# Tuning a nanobody against D-tyrosyl-tRNA(Tyr) deacylase

The target is D-tyrosyl-tRNA(Tyr) deacylase from Fluviispira, an enzyme that removes D-amino acids mistakenly attached to tRNA.

Target sequence: MHDDDLLVRCVVQRATHAEVIIEGKSQGSFTKGLVILFGIGFQKSQPEIPETDVPVLLNKFYPTFEKLAEKLISLRIFNDNDGKMNLSVKDIKGGLYLISQFTLFADCKKGNRPSFTLSARPYLAKPLYELFFETLQKKAEENKVLSGIFAANMQVLFCNDGPVTLTIEAGVKGIL

Starting nanobody: EVQLVESGGGLVQAGGSLRLSCVASGIDISDDTMAWYRQPPGNERDWVATIIPDITLYADSVKGRFTVSRDNAKNTLYLQMNSLEPEDTATYYCWDVTEDIWGQGTLVTVSS

Predicted complex (target, then binder):
Amino acid sequence: MHDDDLLVRCVVQRATHAEVIIEGKSQGSFTKGLVILFGIGFQKSQPEIPETDVPVLLNKFYPTFEKLAEKLISLRIFNDNDGKMNLSVKDIKGGLYLISQFTLFADCKKGNRPSFTLSARPYLAKPLYELFFETLQKKAEENKVLSGIFAANMQVLFCNDGPVTLTIEAGVKGIL
Amino acid sequence: EVQLVESGGGLVQAGGSLRLSCVASGIDISDDTMAWYRQPPGNERDWVATIIPDITLYADSVKGRFTVSRDNAKNTLYLQMNSLEPEDTATYYCWDVTEDIWGQGTLVTVSS
Repeated sequence: MHDDDLLVRCVVQRATHAEVIIEGKSQGSFTKGLVILFGIGFQKSQPEIPETDVPVLLNKFYPTFEKLAEKLISLRIFNDNDGKMNLSVKDIKGGLYLISQFTLFADCKKGNRPSFTLSARPYLAKPLYELFFETLQKKAEENKVLSGIFAANMQVLFCNDGPVTLTIEAGVKGIL
Repeated sequence: EVQLVESGGGLVQAGGSLRLSCVASGIDISDDTMAWYRQPPGNERDWVATIIPDITLYADSVKGRFTVSRDNAKNTLYLQMNSLEPEDTATYYCWDVTEDIWGQGTLVTVSS
């Protein structure tokens, strides 16, 4: 199994007034927190991974997902009373919106149409996304944790407050 | 001797319920990643559910109808199956993913 090439890619945005709309229906909202775009993909090429190996991948990635969830909750990117980024989303009791985003693995080198061959196929990506959502919810305790629907057409509404945008990658061995 | 032994299979009418058990001996499954798989007649094994100590995940085809759980005092994994459909007919296998040990399977037949 070539799980060493498997990556999680997050784009984390400090946000106000976040809401996801799917087919005209709100998935919930928060007034201040993080919008987290979450993608699963590969560095070089996507191997053929049997569907029967999905639990093996879940088992291998779970420790990384615990570390990543703790990192996201603890990032000090919210301003304190002195205007310095010293507070975490936990400190401000903010919301977290987890949004599946396979296009984070776009390859834009050739022509004007992006290639997504490095993005993990849905049978892999969906259970990994769901595992991370549950892990994040568990680690967040009191914070509101919201999600979109995997692979849905979503309207993601928020103001990037700052702006503040971070990229975080993780592999089987942890945060990179 | 290390064993996983499934039980609770049988014949049930569509819409009915069954509870499968997987009793472990020779190993402690309390902190292991455990899974349920099923093999429909003439087909390959399909993933049904996984439990990662405290988190449960389900295949789309069973989500909302099936529940995986464990009882650490009895060293036993369960699969509660509700609203059963004929396409749920299969041999159901318990798998300790952490130790890579499979049970022998238990047959579930859902009649229309």

The site is helical. It combines nonpolar target residues, including P55, V56, L58, P127 and L131, with Y62, polar N59 and charged K126, E130, E134 and K138. Numbering is sequential along each chain, with no antibody scheme applied.

All structures and effects here are computed predictions, judged at the binding interface, and none are measured. Each mutant is built on and compared with the baseline, the best design so far.

## L to V at position 57

What does a shorter side chain do at this CDR2 position? The mutant ranks higher and becomes the baseline. Valine keeps leucine's contacts with target L58 and L131 but trades E130 for P127. Nanobody W47 also gains target V54, and T50 gains target P55. The compact, branched residue may let its neighbors settle closer.

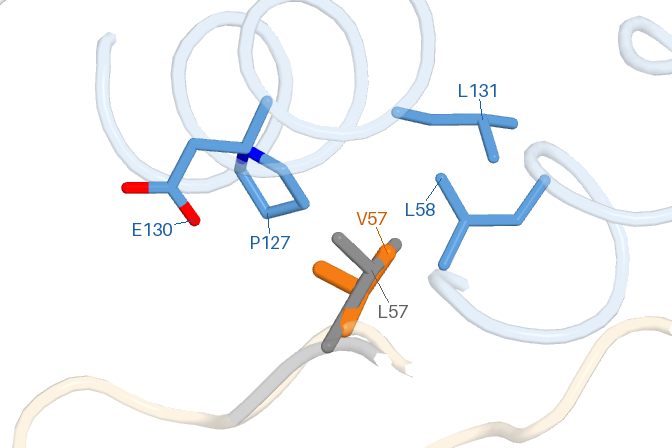
L to V at position 57, with the old side chain gray, the new one orange, and target L58, P127, E130 and L131 blue. Only one of the repeated predictions is pictured each time, with dashes for its possible hydrogen bonds; only those that persist from model to model count as bonds in the text.

## Y to W at position 58

Does a larger ring next door in CDR2 matter? The ranking is about the same, so the baseline stays. Both rings only graze target E130, which probably leaves the extra surface little to do.

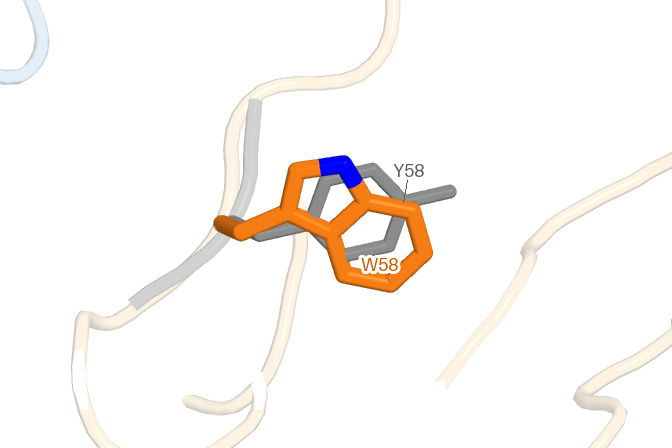
Y to W at position 58, with no target residue near enough to draw.

## I to D at position 52, V to N at position 57

How do two polar residues fare in CDR2? Predicted affinity is far lower, and the mutant has no reliable docked structure. The original pair covers target L58, Y62, P127 and L131. Burying polar groups there is probably costly, though this mutant cannot apportion the blame.

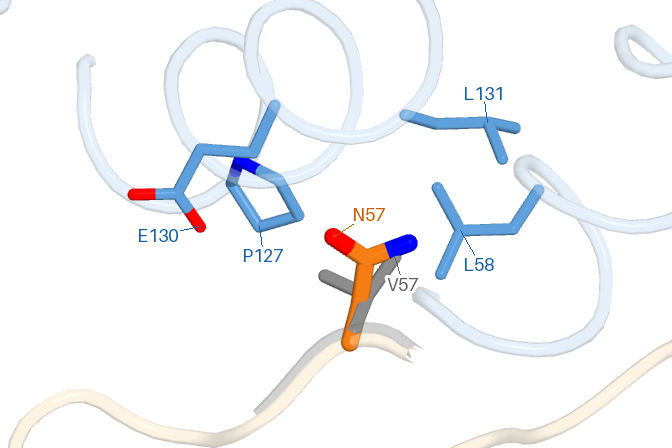
V to N at position 57, overlaid on the baseline pose with target L58, P127, E130 and L131.

## I to E at position 52

What about a single acid at 52? It ranks far lower, again without a dependable pose. Isoleucine sits against target L58, Y62 and L131, where a carboxylate would likely shed water without finding a positive partner.

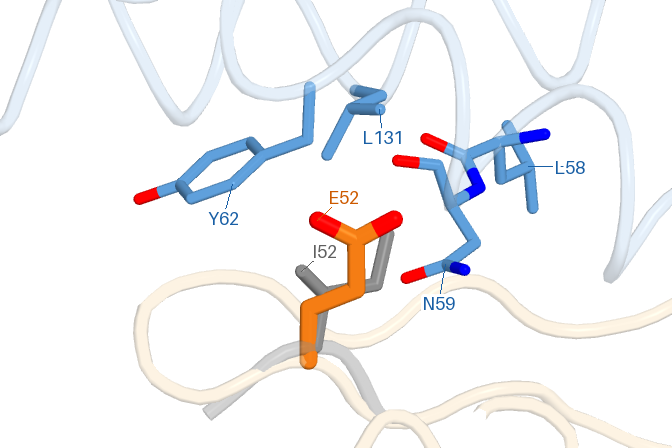
I to E at position 52, overlaid on the baseline pose with target L58, N59, Y62 and L131.

## T to R at position 33, I to V at 55, V to T at 57, V to P at 97

What happens when all three CDRs change? The mutant ranks far lower and cannot be placed with confidence. In the baseline, T33 hydrogen-bonds to target N59, I55 and V57 flank target L131, and V97 rests on target P55 and V56. With all of these altered, no single cause stands out.

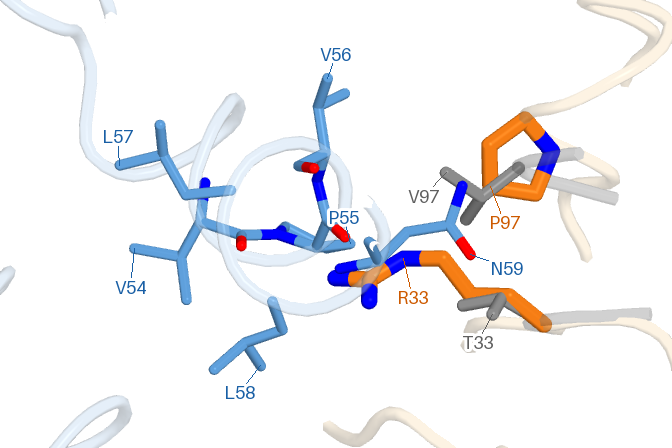
T to R at position 33 and V to P at 97, overlaid on the baseline pose with target P55, V56, L58 and N59.

## V to E at position 57, V to L at position 97

Can an acid in CDR2 pair with a larger CDR3 residue? Predicted affinity is lower. Nanobody L97 adds target N59 to its contacts. E57 hydrogen-bonds to the backbone of target L131, but stops packing against that residue and P127, and lies near target E130 and E134. Charge repulsion is a plausible cost, although the mutations are not separated.

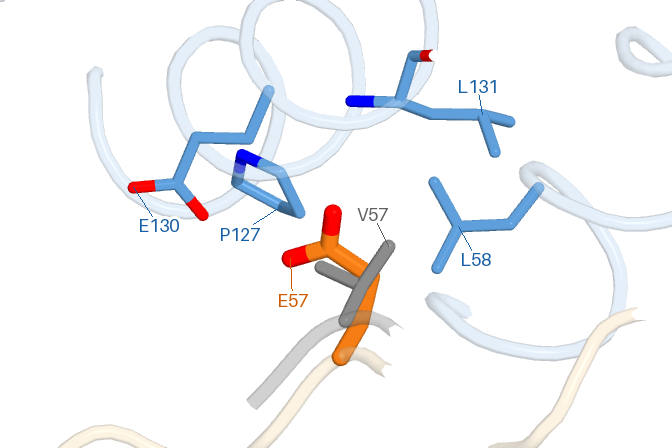
V to E at position 57, with target L58, P127, E130 and L131.

## T to M at position 33, V to L at 57, V to L at 97, T to D at 98

How do three larger nonpolar residues and an acid do? This combination ranks far lower. Nanobody M33 loses the hydrogen bond to target N59, L57 trades target P127 back for E130, and L97 loses target V56. D98, like threonine, only brushes target N59. Leucine at 57 already ranks below valine, but the other mutations may contribute.

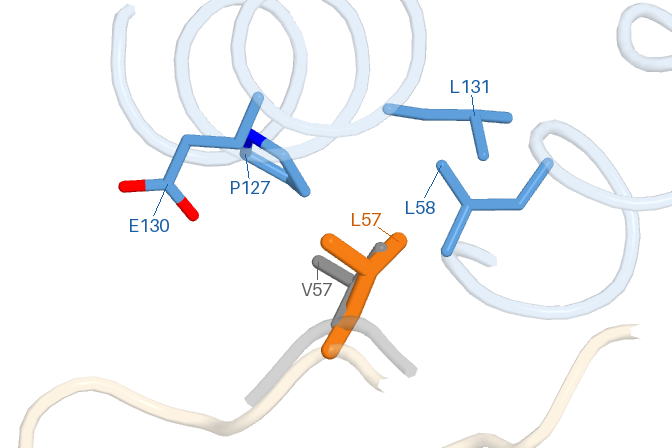
V to L at position 57, with target L58, P127, E130 and L131.

## A to M at position 35

Is there room for methionine at this CDR1 position? Predicted affinity is far lower, with no trustworthy pose. Alanine already meets target P55, so a long side chain probably crowds either the target or the surrounding nanobody.

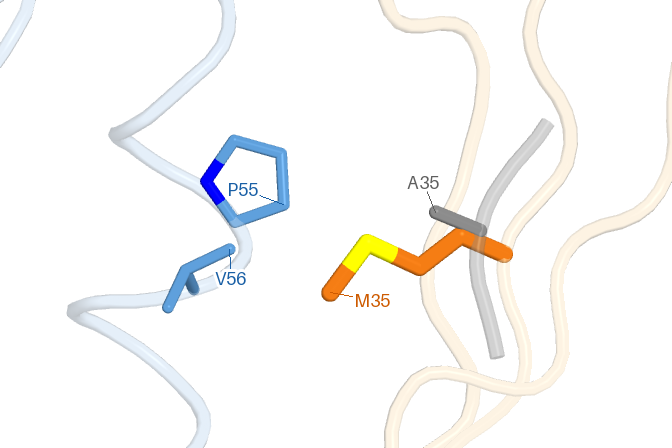
A to M at position 35, with target P55 and V56.

## T to A at position 33

How much does this CDR1 hydroxyl matter? The ranking is essentially unchanged, and the baseline keeps threonine. Alanine gives up the hydrogen bond to target N59 but still lies against it, suggesting the bond adds little.

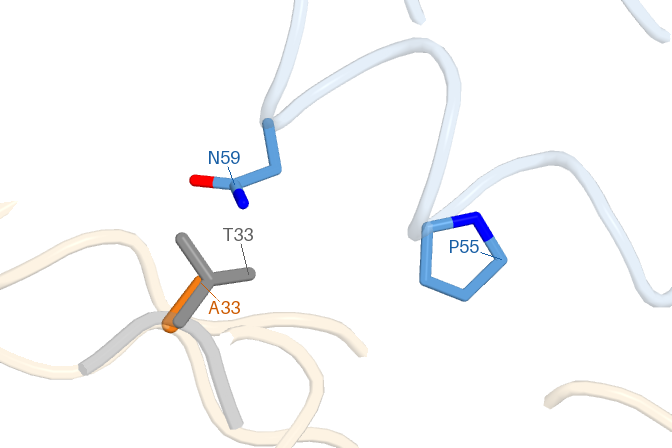
T to A at position 33, with target P55 and N59.

## I to T at position 55

Can a small polar residue serve here in CDR2? The mutant ranks lower. Isoleucine spans target Y62, L131, E134 and T135, while threonine keeps only L131 and E134. A new hydrogen bond to target K138 appears, but nanobody D54 loses its salt bridge to that lysine. The bond apparently cannot repay these losses.

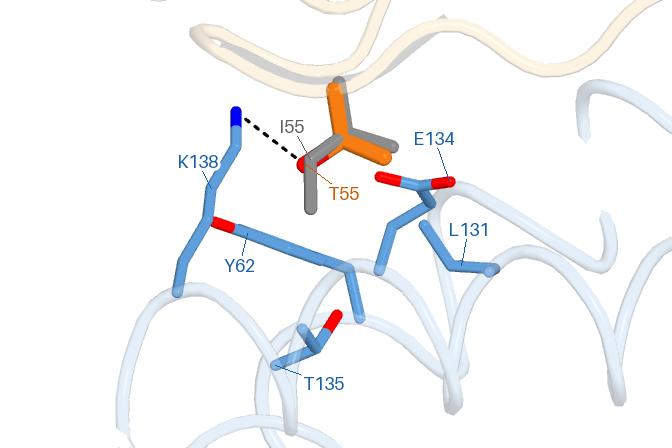
I to T at position 55, with target Y62, L131, E134, T135 and K138.

## I to T at position 55, T to L at position 98

What if that threonine comes with a CDR3 leucine? Predicted affinity is far lower than the baseline's. Nanobody T55 again loses target Y62 and T135. D54 exchanges its salt bridge for a backbone hydrogen bond to target K138 and approaches the like-charged target E66. The drop exceeds that of T55 alone, implicating L98, yet its faint contact with target N59 does not explain why.

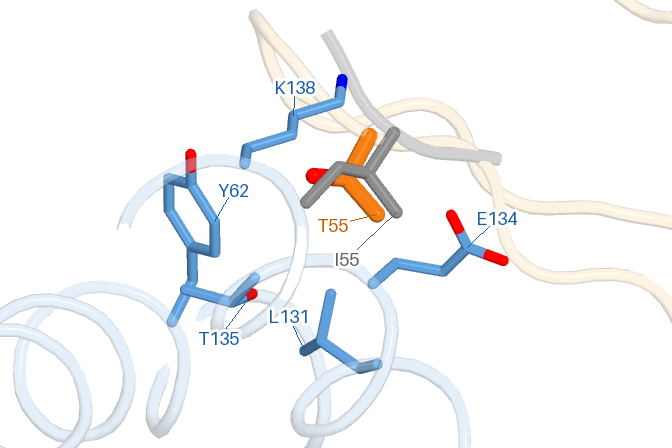
I to T at position 55, with target Y62, L131, E134, T135 and K138.

## T to R at position 33

What does arginine do here alone? It ranks far lower, and no convincing pose emerges. Since alanine is tolerated, losing the hydrogen bond to target N59 is an unlikely cause. Bulk or charge is more plausible, with target K60 nearby. This mutation could also account for the earlier quadruple mutant containing it.

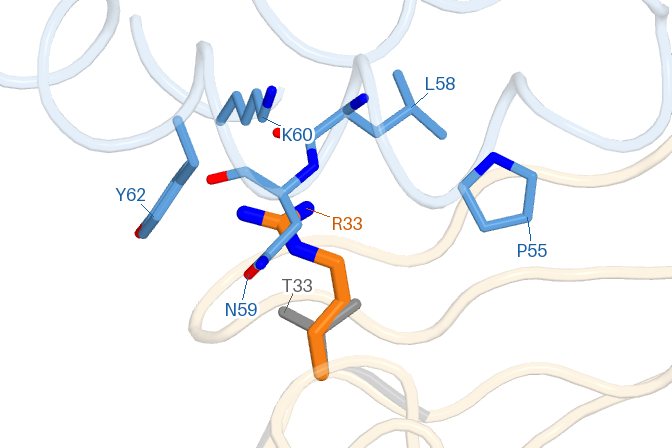
T to R at position 33, overlaid on the baseline pose with target P55, L58, N59, K60 and Y62.

## V to R at position 57

Would a positive charge suit the acids near this position? Predicted affinity is lower. Arginine forms a salt bridge with target E130 and keeps L58 and P127, but loses L131. Despite small gains elsewhere, nanobody A35 and W47 both lose target P55. The ion pair seems worth less than the packing it disturbs.

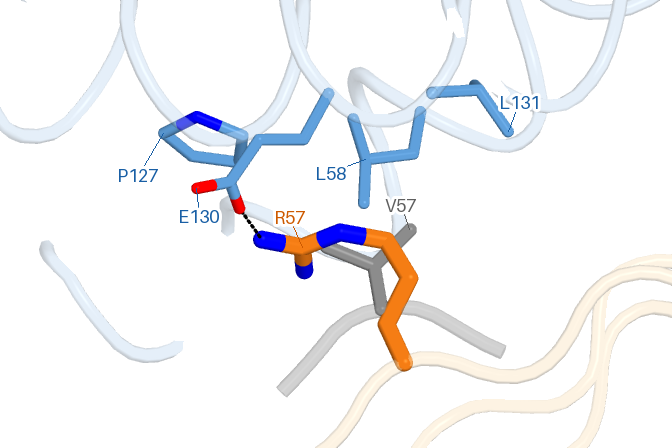
V to R at position 57, with target L58, P127, E130 and L131.

## T to L at position 50, I to L at position 52

How do two leucines fit in CDR2? The mutant ranks higher and is the new baseline. Nanobody L50 keeps target P55 and L58 and adds N59, while L52 keeps target Y62 and L131 and trades L58 for N59. Some contacts disappear, including nanobody D54's salt bridge. Fuller nonpolar coverage may explain the gain, but the credit belongs to the pair.

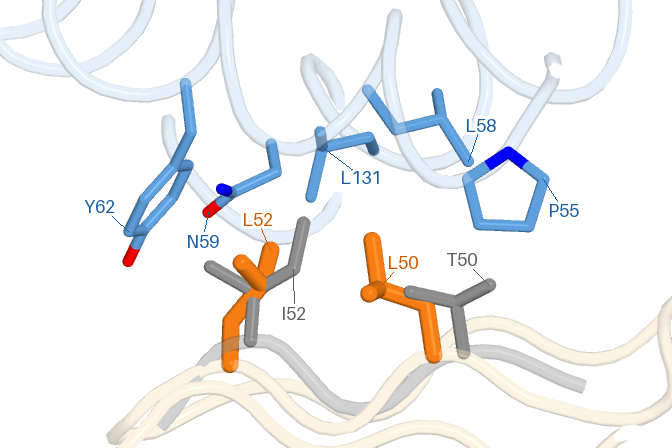
T to L at position 50 and I to L at 52, with target P55, L58, N59, Y62 and L131.

## L to T at position 50, D to E at 54, I to K at 55, V to Y at 57

What comes of reworking CDR2 more broadly? It ranks far lower, leaving the pose uncertain. Threonine at 50 has worked before, and the swap at 54 keeps the charge. Likelier problems are lysine where isoleucine covers target Y62 and L131, close to target K138, or a bulky ring against target L58. Neither is tested alone.

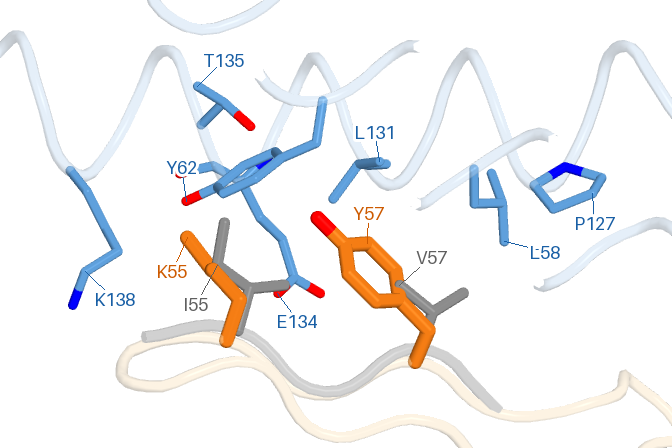
I to K at position 55 and V to Y at 57, overlaid on the baseline pose with target L58, Y62, L131 and K138.

## L to V at position 50, V to I at 57, T to S at 98, E to A at 99

What about resizing two CDR2 residues while trimming CDR3? Predicted affinity is higher, and this mutant becomes the baseline. Nanobody V50 keeps target P55 and L58 while releasing N59. I57 adds target P127 and E130 to L58 and L131. W47 regains target P127, and V97 picks up target V56 and N59. S98 and A99 make little or no contact. Better-distributed packing is a reasonable explanation, though no mutation is isolated.

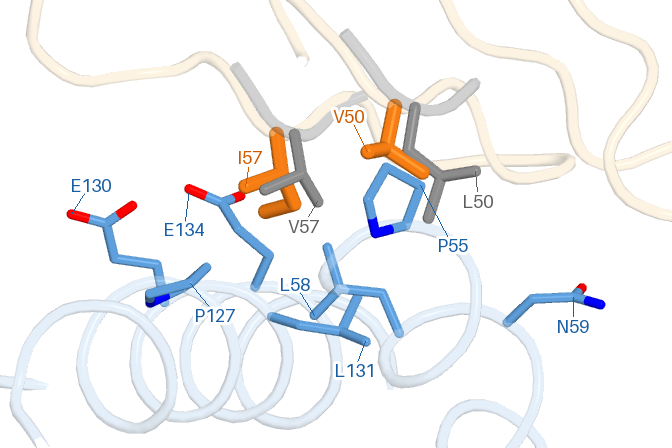
L to V at position 50 and V to I at 57, with target P55, L58, N59, P127, E130 and L131.

## What this target wants

That last mutant is the best overall. It ranks far higher than the start and has a confidently predicted interface, carrying V50, L52, I57, S98 and A99.

Final nanobody: EVQLVESGGGLVQAGGSLRLSCVASGIDISDDTMAWYRQPPGNERDWVAVILPDITIYADSVKGRFTVSRDNAKNTLYLQMNSLEPEDTATYYCWDVSADIWGQGTLVTVSS

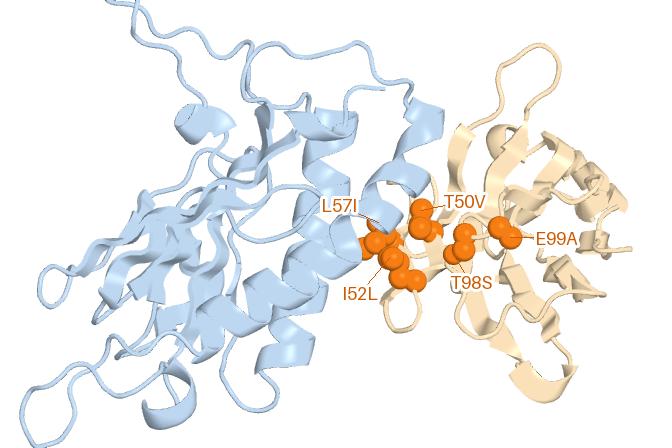
The final complex, with the target pale blue, the nanobody pale orange, and side chains that differ from the start as orange spheres.

The predictions favor a nonpolar CDR2 over target P55, L58, Y62, P127 and L131. That means valine or leucine at nanobody position 50, leucine or isoleucine at 52, isoleucine at 55, and valine or isoleucine at 57.

Around this core, nanobody Y37 and W47 cover target P55, W95 and V97 meet target V56, and D60 and K63 form salt bridges with target K126 and E130. Of these, only V97 is varied, and never alone.

The predictions also favor small residues at nanobody positions 33 and 35, while 58 accepts either ring tried. They argue against charges at 52 or 57, arginine at 33, methionine at 35, and giving up close nonpolar packing for an extra hydrogen bond or salt bridge.